Mutating a minibinder against a SPIN-DOC-like zinc-finger domain-containing protein

The surface this binder covers is a patch of helices and neighbouring loops, mixing hydrophobic and polar side chains, on a SPIN-DOC-like zinc-finger domain-containing protein from Durocryptodira. Every structure and change in binding here comes from computation, not experiment.

Target: MEEKRVFQDKWENLYFFTEVKDKIQCLICQQTIAVPKEYNVRRHYDTMHREKYDAFTGKIREEKVQQLKAAFAKQRNLFSGINKSSEDSVRASFVISEMIAKSSRPFTEGLFIKECLMKASEILCPDRKKVFEGISLSANKVACRITDLADNVQKQLIQMAKDFEVFSIALGLEMFCNKVSQSLNSPNEF

Starting 91-residue binder: SGYFNVKVYKKDNIVLVLYVAIGLDIEKHLKILLRVLEKVKKKFGKKIKIIIRGILMINDKEEFKKKAKKVKEELKKKGYKDIKIYPPKEN

In silico complex, binder last:
């Protein structure tokens, strides 16, 4: 009789694993395990991550699990696992949004660009119209894309600073950030 | 017009200013950055070391080099010393 296997919630805290679409995946390195047996999950953690991650205990371990789950969920939202067409639509949205920002144009320009794409696709390739319709370019989406791009680039900058003395001084700081809006046609009141 | 995101961190007498600039001409870029730096100096006083690290979102390597050099030169004229400006990394 074959033993049935299902993901156990306790594996999140014990081994830093989570369930994704009937597969289980390491929260630390994103490696997947097709068969949800505790032996396989424990072996992965014990061989790949135990030395570093056993230091997180009690409440601190629970917080680390939640931190990694939040980062993992955000990563999944950016990289759809549904199909290649969905990934290309997100990529196109980022590319066009970056062009708008680099041209210093209002983020509402995304709606005009979307309308241009729809009108052109209706004439030139009507059988592909739905592909262009899938590109999200509302003003809110353009702003989100630019914010995500800038946040990702800022993380790269912080990571670069970790190789120098500077990053060791970033902890416990007061932020007084002057984030400049992409609609800078308003007076600059820094 | 463009996008400017800045984060300021402080520990002891050292202040780290990290920024990303997209689509700004040099005059607007420097105007914004200098205003942030002046606020840092006013808030934390004269005995701080200010470290400036930035990314200019410019893909053309020659244009990046020219603009980064100009930004660094103008900041040096205002007395800032520890300045590094990077191109975006591509995956």

Mutated positions are always the binder's, and the starting design is the first running best.

1. Is L to H at position 18 predicted to impair binding? Yes, binding is impaired. On the second strand, L18 rests against target L157 and I158, and its backbone hydrogen-bonds to target Q154. The mutant cannot be placed reliably, perhaps because a polar ring suits that hydrophobic pair poorly.

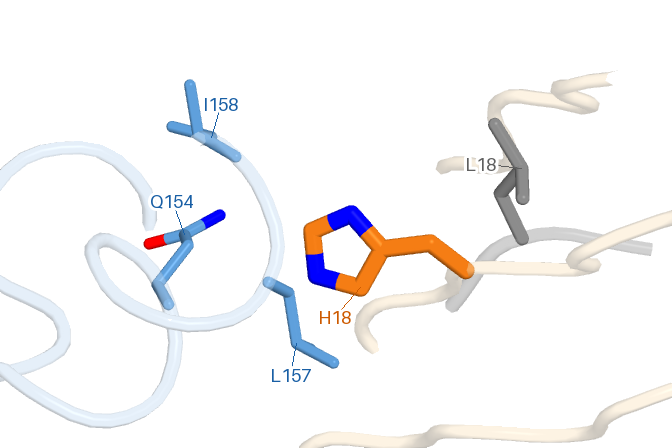
L to H at position 18 near target Q154, L157 and I158, with the old side chain gray, the new one orange and target residues blue. In every panel, a dashed line is a polar contact in that particular model; the description keeps to bonds found in a majority of the models.

2. Does the mutant with P to Q at position 88 show enhanced predicted affinity? Yes, enhanced. The loop proline has no lasting target contact, whereas glutamine hydrogen-bonds to target E98 and K102 in a shifted pose. An amide both donates and accepts hydrogen bonds, which probably suits these opposite charges. This becomes the running best.

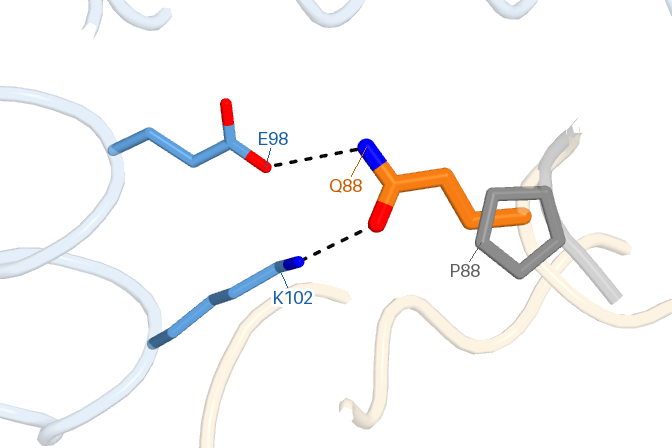
P to Q at position 88, with target E98 and K102.

3. Is the mutant with G to W at position 23 a stronger or weaker binder in the model? Much weaker. The loop glycine grazes target A101, K102 and S104, and tryptophan leaves the binding pose uncertain. The loop may have no room for a large ring, or may need glycine's flexibility.

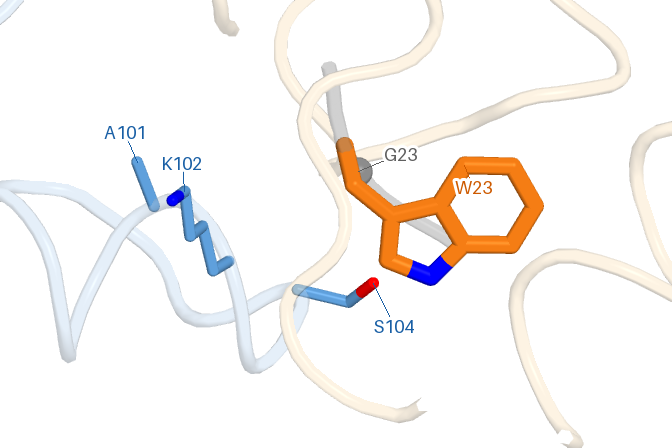
G to W at position 23, with target A101, K102 and S104.

4. Would V to Q at position 8 be predicted to mature affinity? No, it erodes affinity sharply. V8 only brushes target C177, yet the mutant has no dependable pose. So light a contact explains little; valine's preference for strands may help support the binder's first strand.

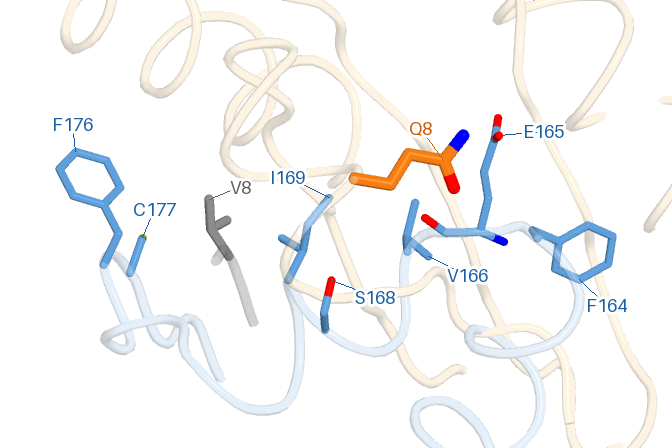
V to Q at position 8, laid onto the earlier pose, with target V166, I169, F176 and C177.

5. Is the mutant with F to H at position 4 predicted to be better, worse or the same? Worse. F4, on the first strand, has no persistent contact, and histidine just reaches target N178. The binder moves, parting its I14 from target I169 and its L16 from target V166. That lost hydrophobic packing may contribute.

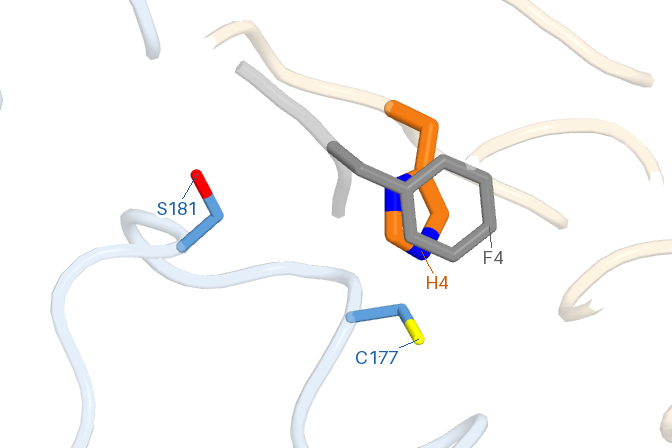
F to H at position 4, with target C177 and S181.

6. Would I to L at position 55 be expected to bind better or worse than the running best? Worse. Both side chains pack from the third strand against target V153 and L157. The pose changes, however: binder M57 gains target E98, while binder I14 and L16 lose target I169 and V166. Side-chain shape seems to matter beyond hydrophobicity.

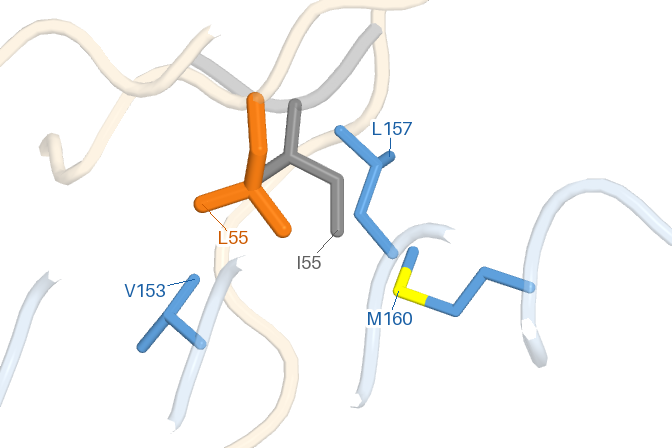
I to L at position 55, with target V153, L157 and M160.

7. Does L to D at position 18 impair modelled binding? Yes, it does. Aspartate keeps target L157 but loses I158 and the backbone bond to Q154. Elsewhere the repositioned binder's Y9, R53 and I55 gain target V166, the L157 backbone and Q156 respectively, while its I14 loses I169. A short, charged group is probably a poor substitute for leucine on this hydrophobic patch.

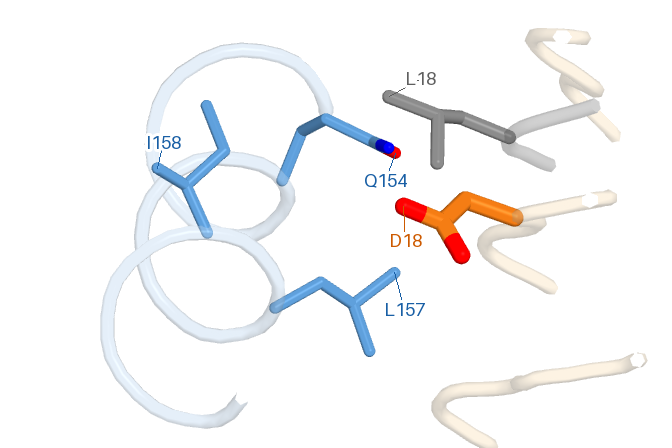
L to D at position 18, with target Q154, L157 and I158.

8. Do F to H at position 4, V to F at position 6 and L to A at position 24 together enhance predicted affinity? No, it is diminished. H4 skims target N185, position 6 trades a light touch on target Q154 for packing on L184, and loop position 24 still grazes target S104. In the altered pose, binder N59 packs against target K102 and binder L16 loses V166. H4 is unfavourable alone, but the other two cannot be judged separately.

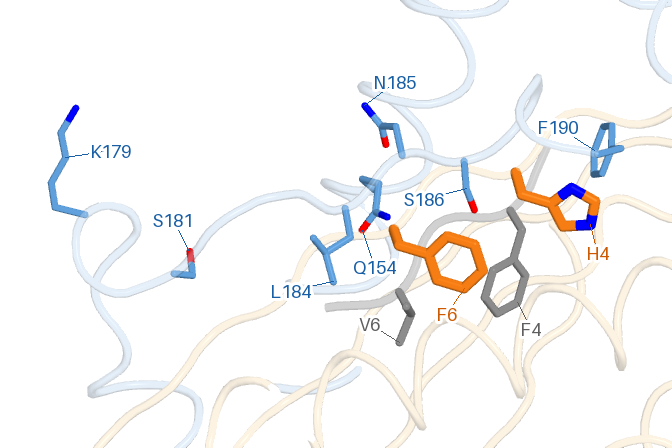
V to F at position 6 and F to H at position 4, with target Q154, L184 and N185.

9. Is the mutant with F to N at position 4, V to Y at position 8 and L to V at position 18 predicted to be stronger or weaker? Far weaker. No trustworthy pose emerges. Shortening L18 might loosen its packing on target L157 and I158, and tyrosine might crowd the area around target C177, but no single cause is isolated.

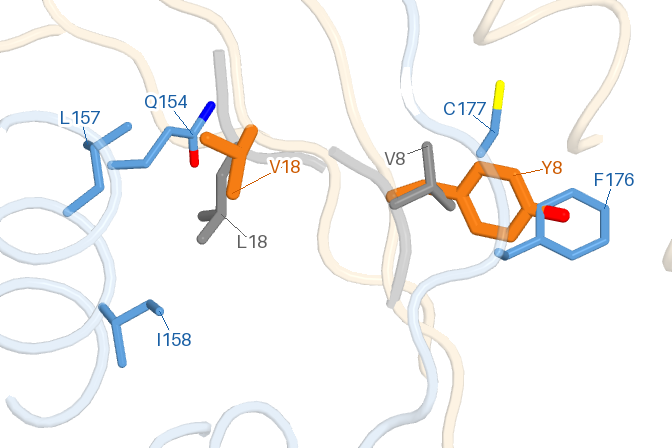
L to V at position 18 and V to Y at position 8, laid onto the earlier pose, with target L157, I158, F176 and C177.

10. Would Y to Q at position 19 count as affinity-maturing in the model? No, affinity falls steeply. Y19, on the second strand, is only marginally in touch with target Q154 and L157, yet glutamine leaves the pose unresolved. These contacts hardly explain the loss; tyrosine may support the binder's own fold.

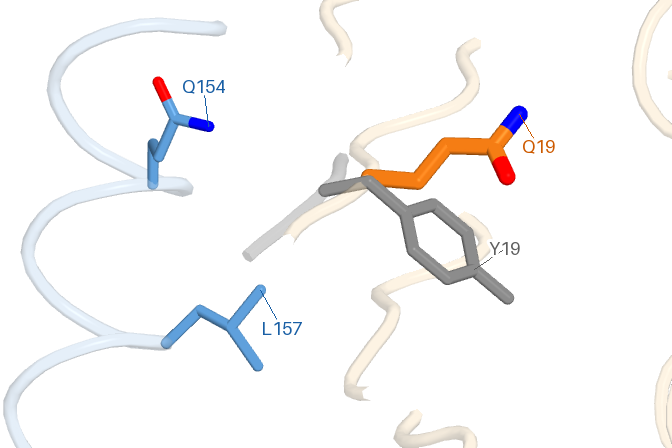
Y to Q at position 19, with target Q154 and L157.

11. Is the mutant with I to E at position 14, L to I at position 18 and N to F at position 59 computed to be better, worse or the same? Much worse. Second-strand position 14 gives up target I169 and merely brushes F167. I18 retains target L157 but neither I158 nor the Q154 bond, and loop position 59 swaps a hydrogen bond to target K102 for packing. As the pose moves, binder L16 loses V166. Any of these losses could contribute.

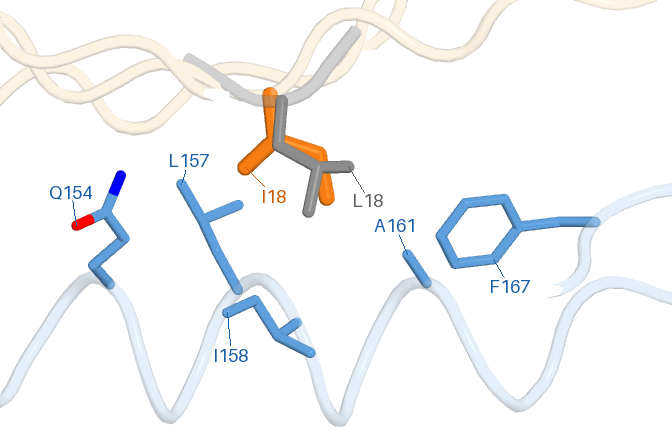
L to I at position 18, with target Q154, L157 and I158.

12. Would F to L at position 4, Y to F at position 19 and G to S at position 23 be expected to bind better or worse together? Worse than the running best. L4 gains packing on target L184, F19 keeps tyrosine's faint contacts, and S23 hydrogen-bonds to target S104. The binder shifts, though, and its Q88 loses the bond to target E98. The new contacts do not ensure a gain, and blame cannot be assigned to one mutation.

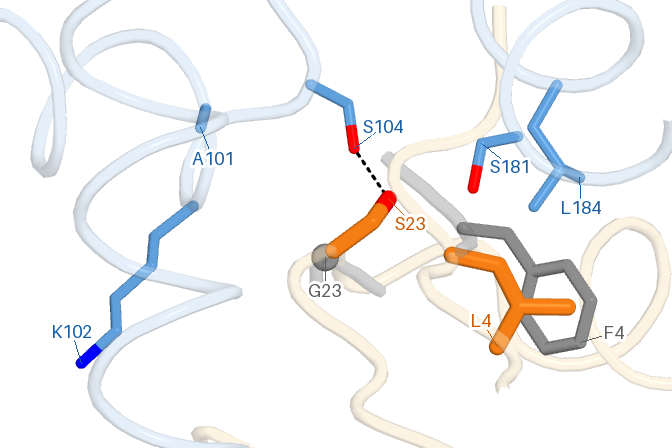
G to S at position 23 and F to L at position 4, with target S104, S181 and L184.

13. Is Y to W at position 19 predicted to impair binding? Yes. Tryptophan grazes target L157 in a shifted pose and loses tyrosine's light touch on Q154. An aromatic ring alone is apparently not enough; tyrosine's size may fit better.

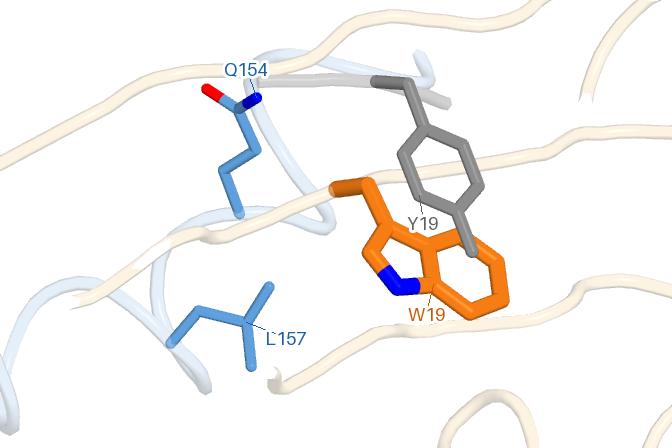
Y to W at position 19, with target Q154 and L157.

14. Does F to M at position 4 give enhanced predicted affinity? Yes, enhanced. Neither side chain holds a stable target contact, so the effect seems indirect, with flexible methionine perhaps letting the binder settle differently. Binder N5 now hydrogen-bonds to target D151 and packs against Q154, and binder Y9 meets A161. Binder I14, L16 and L18 lose target I169, V166 and I158 respectively, so those contacts appear replaceable. This becomes the running best.

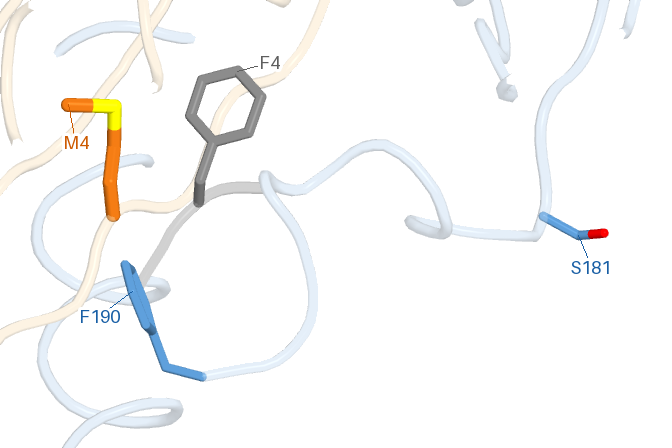
F to M at position 4, with target S181 and F190.

15. Is the mutant with R to I at position 35 a stronger or weaker predicted binder? Neither; it is about on par. This first-helix arginine has no regular target partner, and isoleucine only skims target L171 in a shifted pose, probably too lightly to matter. The running best stays.

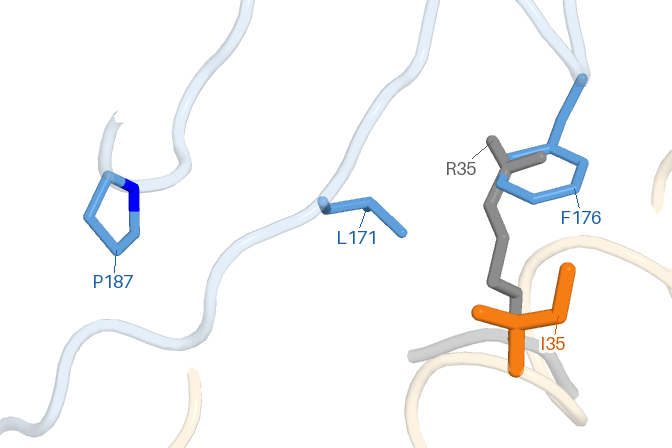
R to I at position 35, with target L171, F176 and P187.

16. Would G to K at position 2 be expected to mature affinity? No, it erodes it severely. The loop glycine brushes target F107, while lysine finds no lasting partner. As the binder moves, its L24 replaces its G23 in a backbone bond to target S104, its N5 loses packing on Q154, and its K10 loses F167. A long, charged side chain may disturb the seating of the first strand.

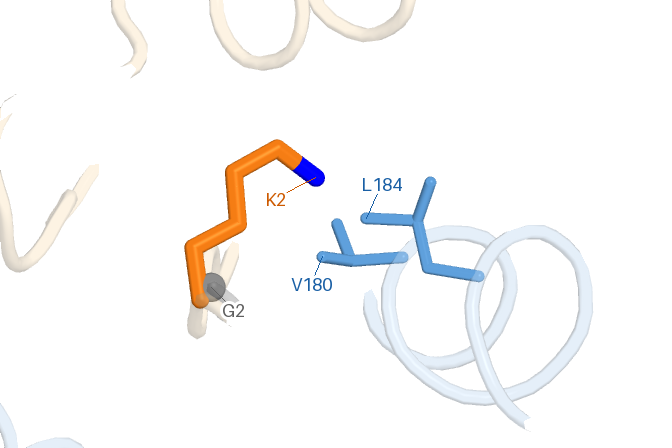
G to K at position 2, the old binder laid onto the new pose, with target V180 and L184.

17. Is the mutant with K to R at position 10, I to V at position 22 and K to R at position 39 predicted to be better, worse or the same? Better. First-strand R10 preserves a backbone-to-backbone bond with target E165 and packing on F167. Second-strand V22 keeps target A101 and K102 but releases I146, and first-helix R39 loosens contact with target L171. Binder M57 gains target A150. These conservative mutations may refine the fit, though none earns individual credit. All three are kept.

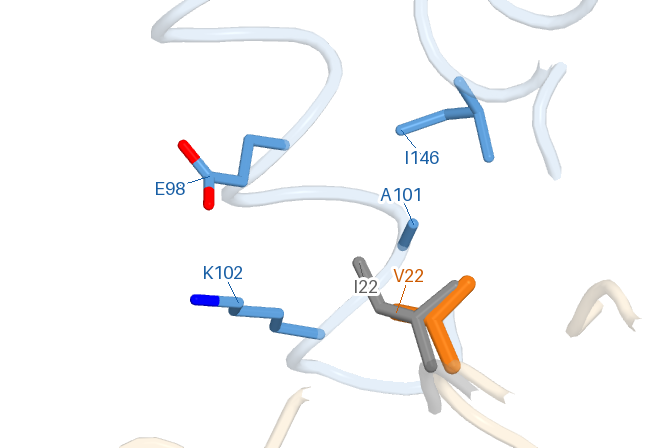
I to V at position 22, with target E98, A101, K102 and I146.

That mutant is the best overall, carrying M4, R10, V22, R39 and Q88. It is predicted to bind far better than the start, with a confidently modelled interface.

Final binder: SGYMNVKVYRKDNIVLVLYVAVGLDIEKHLKILLRVLERVKKKFGKKIKIIIRGILMINDKEEFKKKAKKVKEELKKKGYKDIKIYPQKEN

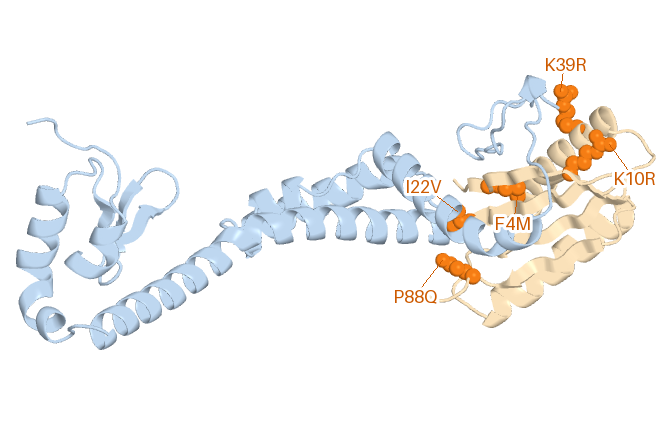
The final complex, target pale blue and binder pale orange, with side chains that differ from the start as orange spheres.

The predictions favor hydrophobic strand residues along the target helix bearing A150, V153 and L157, notably binder L18, V20 and I55, with leucine preferred at 18 and isoleucine at 55. Binder Y9, I14 and L16 cover target F164, while binder V8, R10, K43 and F44 meet F167. Polar partners complete the interface: binder N5 for target D151 and Q154, binder N59 and Q88 for target K102, and the backbones of binder R10 and G23 for target E165 and S104.

They also favor glycine at binder positions 2 and 23, methionine at 4, valine at 8 and tyrosine at 19. They argue against polar or charged replacements at 8 and 18, large side chains at 2 and 23, and assuming that a residue with little target contact is free to change.